Reshaping a nanobody against peptide-methionine (R)-S-oxide reductase

The nanobody in this study covered a mixed surface on peptide-methionine (R)-S-oxide reductase from Alphaproteobacteria. On one side lay a tyrosine-bearing helix near the target's N terminus. Beside it, loops and strands presented aromatic rings, aliphatic side chains, charged groups and accessible backbone. All structures and binding outcomes described here were predicted by computation, and none was measured.

Target sequence: MKFAPILALALLAAGGAGYYAYAQTRQPALHTERSPNALERLRNWVMDRNGTERAFDNQYWDHHETGIYVEARTGEALFASTNKFDSGSGWPSFTTPIDPDNIILREDNALGMRRIEVRSRRGNAHLGHVFDDGPRNSGGQRFCINSCAIRFIPRARMEAEGYGRYLSIVDGTAQTASR

Starting nanobody (VHH, 126 residues): QVQLVESGGGLVQAGGSLRLSCAASGRTLSDYIMGWYRQAPGKQRELVAAITSSGRTGYGDFVKGRFTISRGNAKNTVYLQMNSLSVEDTAVYYCAAWLEGVPLPLTGGGGEYYYWGQGTQVTVSS

Modelled complex:
């Protein structure tokens, strides 16, 4: 009896522990409702409770407009369109933050794996994770970010909204690459 | 306990087509992305295609419209239609399933969060 239950639990632990931990943290109702209140609850669950949006079912995973992405609550600048790439992961992915001082990195050992969490400095909110599997010609990093934790500012609105200091980063890959 | 079983691999001439199939058994994978990775000798395993339980898809850059992933009605079966094959596509192709709400390394690292098939060989001859 003792050996058989232990063996069965060990086999389930290899795959079942990950699914069980995921199932305990997800809130399915947040992903199916599209009302403004449901979107705000999803944002709060992600940013305040370290939740993760569904892959390929979020606002910015295949977004390609020119501009910047700011922290959804504080407006602090986080990422530029010029550093966004299609990773195939199902979340918006960036090679580098627009300003490293606006980002906090810390170890995340949840779900029985070691990842590096990305948080906003001013808001101290969960944004996502950074991995070392990004494009090697751009520094090898992939910032994998929840769409609901960020808000897009189109290039045309950047000056009017106080983000003019980032226009040189957004306006030219050659300018960013040479400087 | 989930088991993934691939079929449909084999030898094909360059320019030809193959259809890979993968069936999952054990439990329903409604919260899982299913997809295909490949590994050629001496290379890292790389993502070929992924599909969510709701039918949204992603592809590796090298696919360039040549491959199409689809998912069966029960969401526990995935297919990969591969067209216009070249010798560069020669590899072992692995079916995989992973949680759609957990960010993971693109190389398939974090193996306890992936279910893996045993792989099926695809060989493209010139």
């Amino acid at each position: 009896m003792k050996f058989a239950p232990i063996l069965a639990l060990a086999l389930l632990a290899a795959g079942g522990a990950g699914y069980y931990a995921y199932a305990q943290t997800r809130q399915p109702a947040l992903h199916t409702e599209r009302s403004p209140n449901a979107l705000e609850r999803l944002r709060n669950w992600v940013m305040d409770r370290n939740g993760t949006e569904r892959a390929f079912d979020n606002q910015y995973w295949d977004h390609h407009e020119t501009g910047i992405y700011v922290e959804a609550r504080t407006g602090e600048a986080l990422f530029a369109s010029t550093n966004k790439f299609d990773s195939g992961s199902g979340w918006p992915s960036f090679t580098t933050p627009i300003d490293p001082d606006n980002i906090i990195l810390r170890e995340d050992n949840a779900l029985g794996m070691r990842r590096i969490e990305v948080r906003s400095r001013r808001g101290n909110a969960h944004l996502g994770h950074v991995f070392d599997d990004g494009p090697r010609n751009s520094g090898g990093q992939r910032f994998c970010i929840n769409s609901c934790a960020i808000r897009f500012i189109p290039r045309a609105r950047m000056e009017a909204e106080g983000y003019g200091r980032y226009l040189s980063i957004v306006d030219g890959t050659a300018q960013t690459a040479s400087r | 306990q989930v088991q993934l079983v691939e079929s449909g691999g084999g030898l094909v001439q360059a320019g030809g087509s193959l259809r890979l199939s993968c069936a999952a058994s054990g439990r329903t994978l409604s919260d899982y992305i299913m997809g295909w990775y490949r590994q050629a000798p001496g290379k890292q395993r790389e993502l070929v295609a992924a599909i969510t339980s709701s039918g949204r898809t992603g592809y590796g850059d090298f696919v360039k419209g040549r491959f199409t992933i689809s998912r069966g009605n029960a969401k526990n079966t995935v297919y990969l239609q591969m067209n216009s094959l070249s010798v560069e596509d020669t590899a072992v192709y692995y079916c995989a399933a992973w949680l759609e709400g957990v960010p993971l390394p693109l190389t398939g690292g974090g193996g306890e969060y992936y279910y893996w098939g045993q792989g099926t060989q695809v060989t493209v001859s010139s």

Residues are numbered sequentially along each chain, not by an antibody scheme. In the starting model, the binder's CDR1 met the target helix at Y19 and Y22, while CDR2 lay against target F56 and D57. CDR3 stretched from the helix across target W91, M113 and F131. Each variant was made from the running best, initially the starting nanobody, and compared with it.

The L104E variant was predicted to perform far worse against the target than the running best. In CDR3, L104 had rested against target M113 while its backbone hydrogen-bonded to target R142. With glutamate there, the binder could not be placed reliably, so no new contacts could be read. One likely reason was the cost of bringing a negative charge into the nonpolar surroundings of target M113 and F131. Leucine stayed.

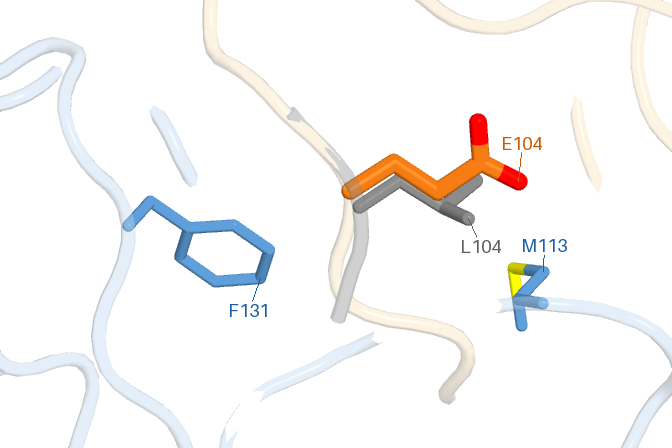
L104E near target M113 and F131, with the old side chain in gray, the new one in orange and target residues in blue. These views use one predicted model apiece and draw its polar contacts as dashes; the text follows the consensus of the predictions, so the two can differ.

In the E112W variant, the modelled bond with the target was about as strong as in the running best. E112, in CDR3, had only grazed target A14 and G15. Tryptophan spread over target G15, G18, Y19, Y22 and L111 and hydrogen-bonded to the L111 backbone, but binder Y113 lost its contact with target G18. A longer list of contacts need not mean a better design, and the substitution was not kept.

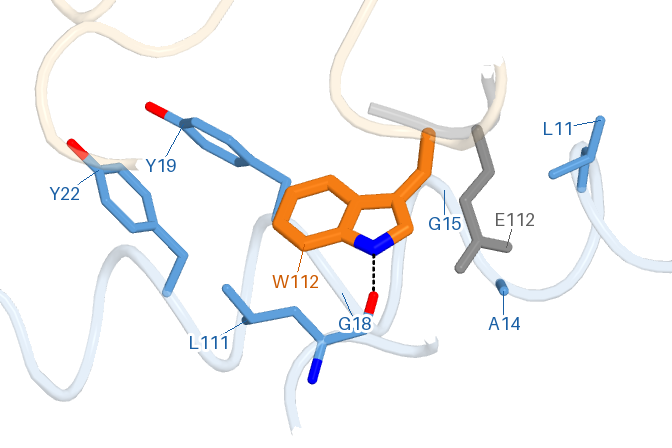
E112W with target G15, G18, Y19, Y22 and L111.

Once E112M was in the sequence, predicted affinity was essentially unchanged. Methionine lay against target A14 and G18, a reasonable match of a flexible nonpolar chain to small residues. As with tryptophan, the extra packing brought no evident benefit, and glutamate remained.

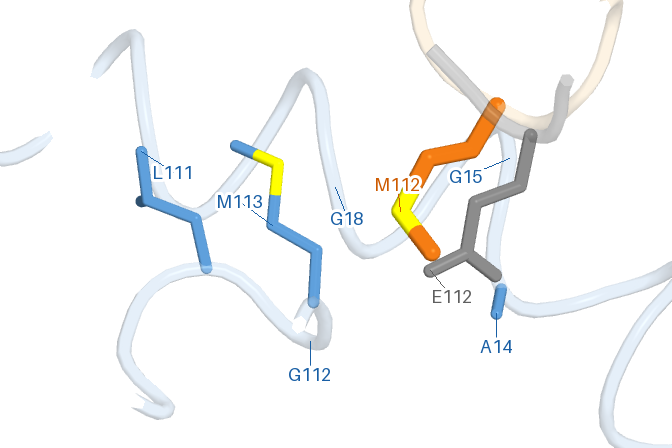
E112M with target A14, G15, G18 and L111.

The sequence containing Y113G was predicted to bind the target more loosely. This CDR3 tyrosine had bridged target G18 in the helix and target L111 and M113 in a loop, with a hydrogen bond to the L111 backbone. Glycine made no lasting contact, and the loss spread: binder Y32 and L99 left target Y19, and binder V102 left target Y22. The tyrosine probably helped hold its neighbors against the helix, and it was retained.

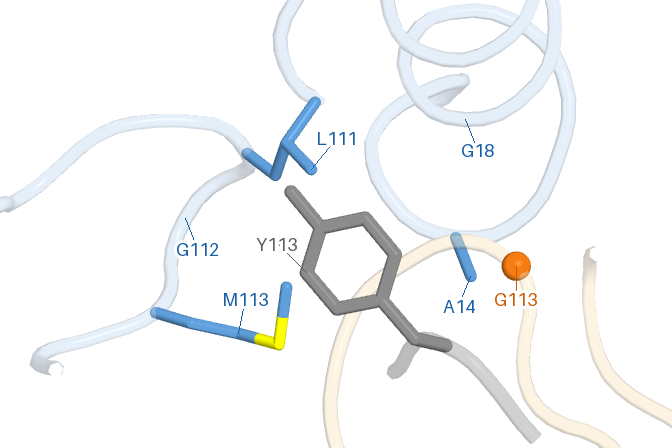
Y113G with target G18, L111 and M113.

After E112D, the modelled interface was plausibly as stable as before. The shorter acid settled against target G15, G16 and G18 and hydrogen-bonded to the backbone of target A17 and G18. Aspartate often suits the exposed amides at the start of a helix, yet here it gave no advantage and was not adopted. Position 112 appeared tolerant of very different side chains.

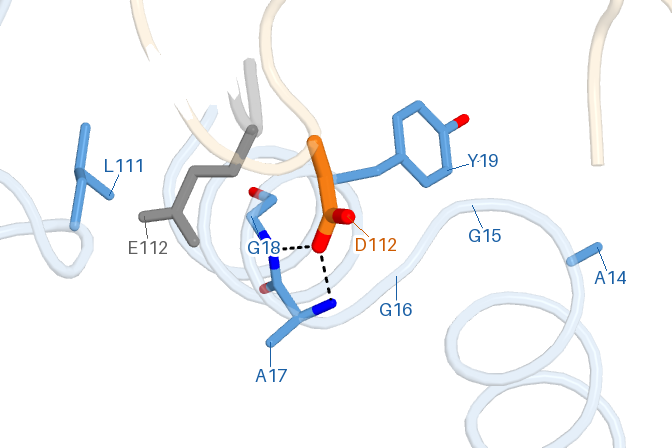
E112D with target G15, G16, A17 and G18.

Against the target, the R56K variant was computed to perform better than the running best. In CDR2, arginine had touched target F56 and D57 and hydrogen-bonded to the F56 backbone. Lysine gave up the F56 interactions and formed a salt bridge with D57. Both side chains are positive, so the gain probably came from geometry, with the shorter lysine placing its charge where the carboxylate could pair with it. R56K was carried forward.

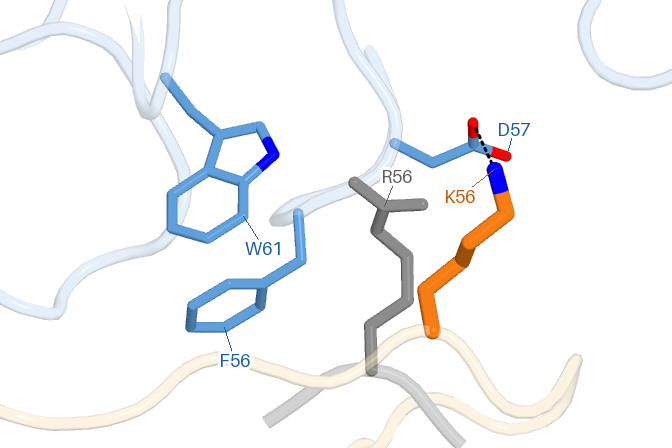
R56K with target F56, D57 and W61.

With V102I, the predicted bond was about as strong as in the running best. The CDR3 valine had sat between target Y22 and L111. Isoleucine preserved both contacts and also reached target M113. This hydrophobic site seemed to have room for another carbon without rewarding it, so valine stayed.

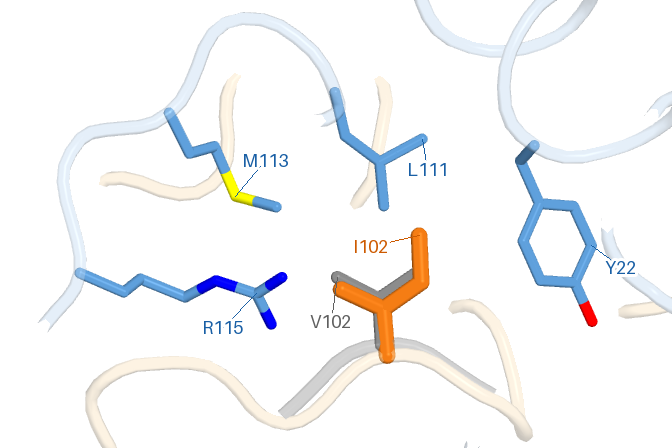
V102I with target Y22, L111 and M113.

E100D left the expected affinity about where it was. In CDR3, E100 had formed a salt bridge with target R54 and a backbone-to-backbone hydrogen bond with target A55. Aspartate still touched R54 and hydrogen-bonded to the A55 backbone, but the salt bridge disappeared. Binder D31 also lost its contacts with target Y22 and R26, including its own salt bridge. The contacts did not explain why these losses were tolerated. Glutamate was kept.

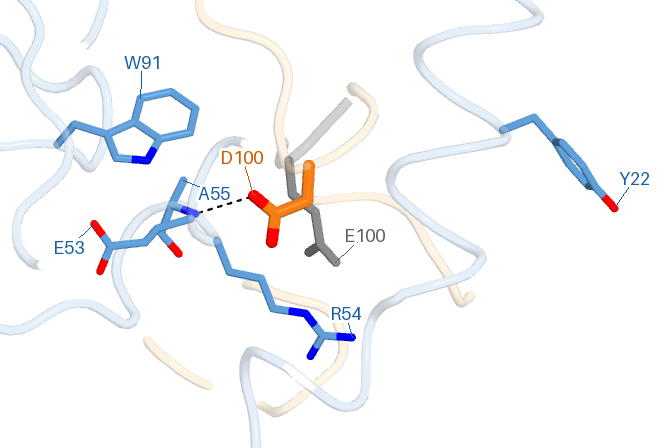
E100D with target Y22, R54 and A55.

The sequence containing D31N bound more loosely in the prediction. D31, in CDR1, had hydrogen-bonded to target Y19, lain against Y19 and Y22, and paired with target R26. Asparagine, similar in size but neutral, held no persistent contact, and binder Y32, L99 and V102 each lost contact with a helix tyrosine. Since the R26 salt bridge had vanished harmlessly with E100D, the wider loosening along the helix was the likelier cause. Aspartate remained.

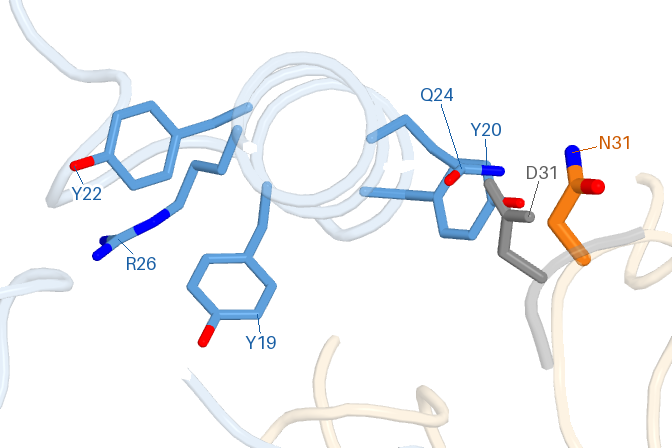
D31N with target Y19, Y22 and R26.

The interface after L99R was predicted to be far less stable. This CDR3 leucine had nestled against target Y19 and Y22. Arginine found no steady partner, the binder shifted on the target, and binder D31 lost its hydrogen bond to target Y19. The paired rings apparently suited a compact nonpolar side chain much better than a long charged one. The substitution was discarded.

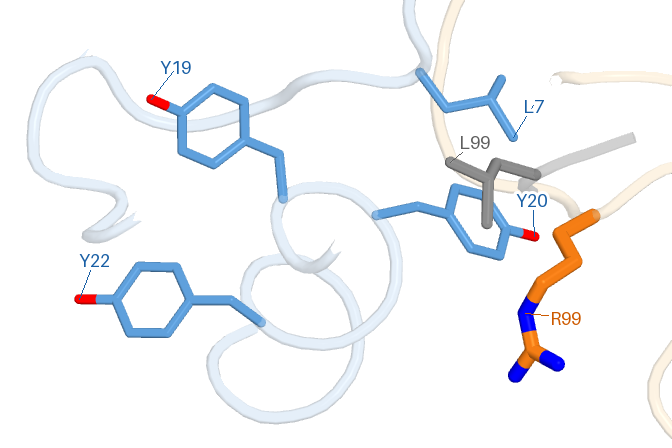
L99R with target Y19, Y20 and Y22.

The I33T variant performed worse than the running best in the computed comparison. I33, in CDR1, had leaned on the ring of target F56, and the smaller, more polar threonine failed to maintain that contact. Binder K56 moved against F56, while binder D31 and Y32 lost packing around the helix. Target F56 seemed to need a substantial hydrophobic partner here, and isoleucine stayed.

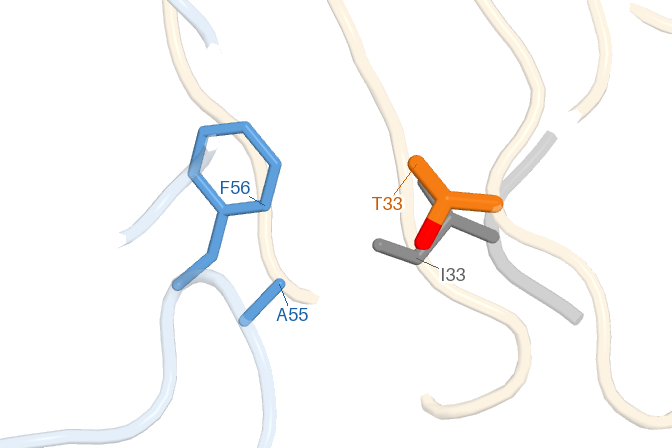
I33T with target A55 and F56.

In the W98F variant, the predicted bond with the target was stronger than in the running best. Neither aromatic residue at this CDR3 position made sustained contact with the target, so the changes lay elsewhere. In the binder's framework, Y37 gained target G88, and L47 moved from G88 to target W61. Binder E112 gained target Y19, while binder D31 lost packing with target Y22 and R26. The smaller ring may have let the nanobody settle differently, though the contacts did not establish a cause. W98F joined R56K in the running best.

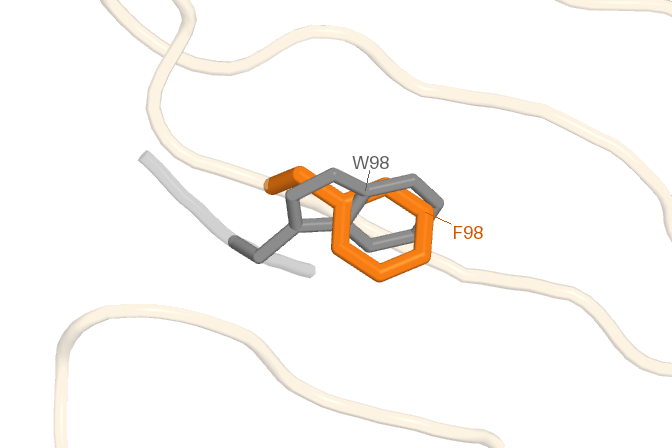
W98F, with no target residue close enough to be drawn.

Once G26L was in the sequence, predicted affinity was far lower. This CDR1 position had no regular contact with the target before or after, yet the binder shifted. Its D31 lost target Y19 and its I33 lost target A55, while its L104 gained target S89 and W91. Glycine permits backbone shapes that leucine disfavors, so a distorted CDR1 was a plausible explanation. Glycine was retained.

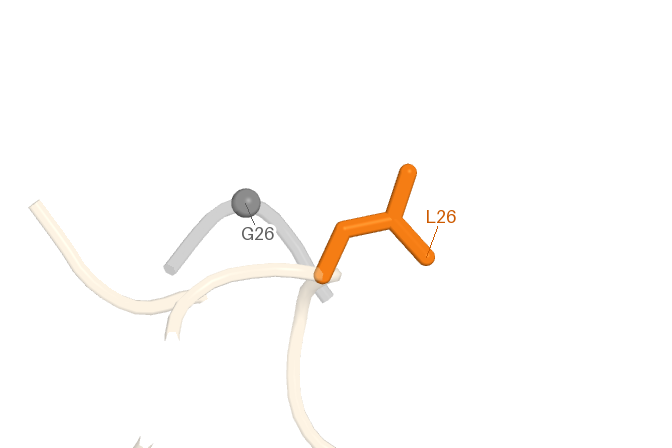
G26L, with the old binder laid onto the new pose and no target residue close enough to be drawn.

The sequence containing Y113L was modelled as binding far more loosely. Leucine kept the contact with target M113 but lost target G18 and the hydrogen bond to the backbone of target L111. The framework contacts of binder Y37 with target G88 and binder L47 with target W61 also went. Together with Y113G, this suggested that hydrophobicity alone could not replace the reach and hydrogen bonding of tyrosine, which again stayed.

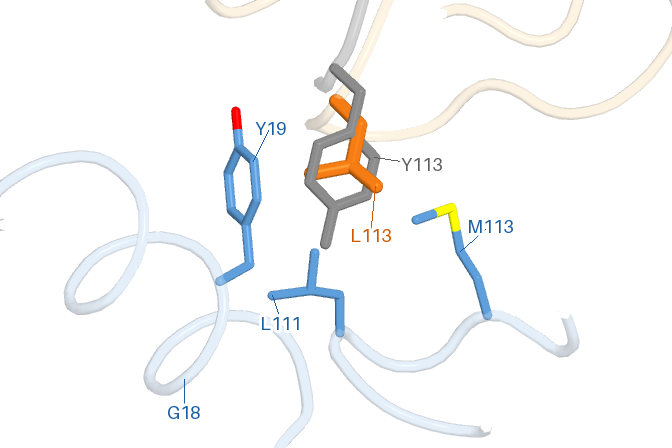
Y113L with target G18, Y19, L111 and M113.

After L104I, the computed interface was far less stable. The backbone hydrogen bond to target R142 survived, but the side chain left target M113 for target F56, S89 and W91. The whole binder shifted, separating its D31 from target Y19 and its I33 from target A55. Isoleucine branches next to the backbone, and that shape may have forced CDR3 into an arrangement at odds with the rest of the interface. It was not kept.

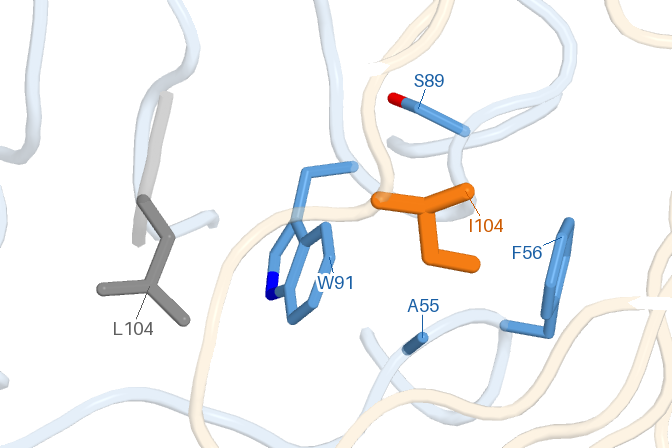
L104I with target A55, F56, S89 and W91, the old binder laid onto the new pose.

The L99K variant was predicted to perform worse than the running best. Like arginine, lysine gave up the leucine's contacts with target Y19 and Y22, and the binder moved. Binder D31 also lost its hold on target Y19 and its salt bridge with target R26. This strengthened the inference that positive charge was poorly suited to this spot, and leucine remained.

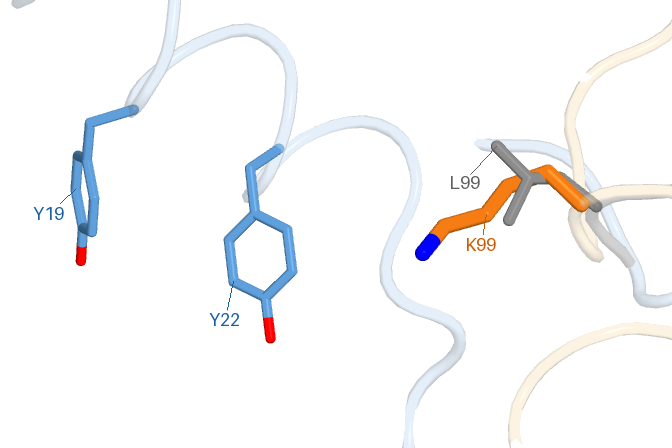
L99K with target Y19 and Y22.

In the L104G variant, the modelled bond was stronger than in the running best. Glycine surrendered the contact with target M113 but preserved the backbone hydrogen bond to target R142. Binder T107 gained target D133 and binder Y113 gained packing against target L111, although binder L106 left target S87 and binder E112 lost its packing against target Y19. Read alongside glutamate and isoleucine, this suggested that position 104 served mainly through its backbone, and that removing the side chain let the loop fit more comfortably. L104G was carried forward.

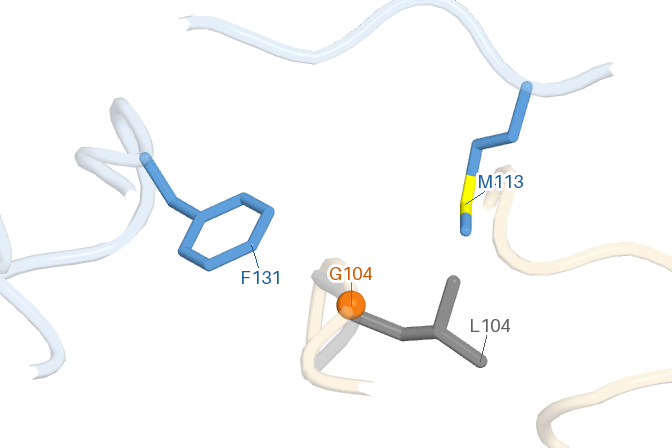
L104G with target M113 and F131.

With R27Q in the sequence, expected affinity was about the same. Both arginine and glutamine at this CDR1 position merely brushed target G15, and binder D31 regained packing against target R26. The charge at this peripheral position seemed to matter little, and the substitution was not adopted.

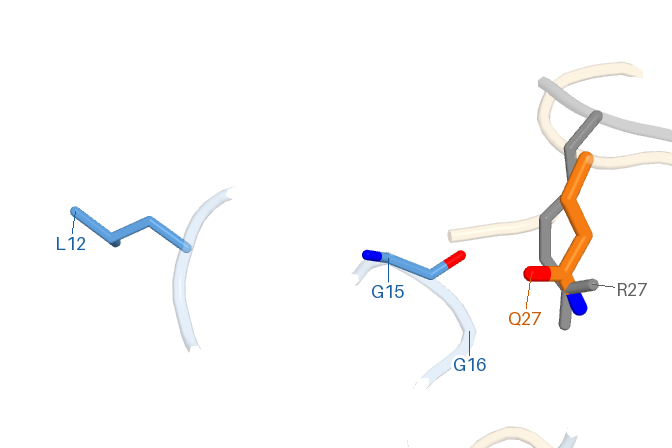
R27Q with target L12, G15 and G16.

The best design overall was R56K+W98F+L104G. It was predicted to bind far better than the starting nanobody, and its interface was modelled with confidence.

Final sequence: QVQLVESGGGLVQAGGSLRLSCAASGRTLSDYIMGWYRQAPGKQRELVAAITSSGKTGYGDFVKGRFTISRGNAKNTVYLQMNSLSVEDTAVYYCAAFLEGVPGPLTGGGGEYYYWGQGTQVTVSS

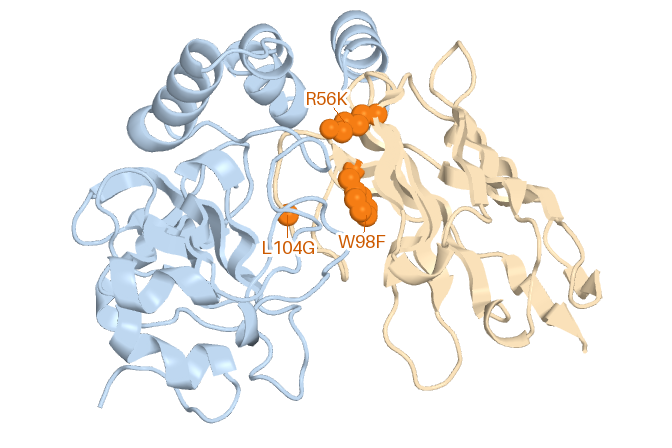
The whole final complex, with the target in pale blue, the binder in pale orange and the side chains changed by R56K+W98F+L104G as orange spheres.

The predictions favored a binder that held the target helix and the neighboring loops together. At the helix, this meant aspartate at binder position 31 and nonpolar leucine at 99 facing target Y19 and Y22, with tyrosine at 113 spanning target G18, L111 and M113. At the target loop from R54 to D57, it meant hydrophobic isoleucine at binder position 33 against F56 and lysine at 56 paired with D57. Within CDR3, phenylalanine was favored over tryptophan at 98, apparently indirectly, and glycine at 104, where the backbone bonded to target R142. Binder P103, P105 and L106 covered the region around target W91, F131 and R142, but were never varied.

Binder positions 27 and 112 tolerated the substitutions tried, as did 100 and 102 with conservative changes. The predictions disfavored positive charge at 99, glutamate or isoleucine at 104, asparagine at 31, threonine at 33, smaller replacements for the tyrosine at 113, and leucine in place of glycine at 26. Added contact alone earned little on this surface, whereas each favored substitution made a side chain smaller and appeared to improve the fit of the interface already there.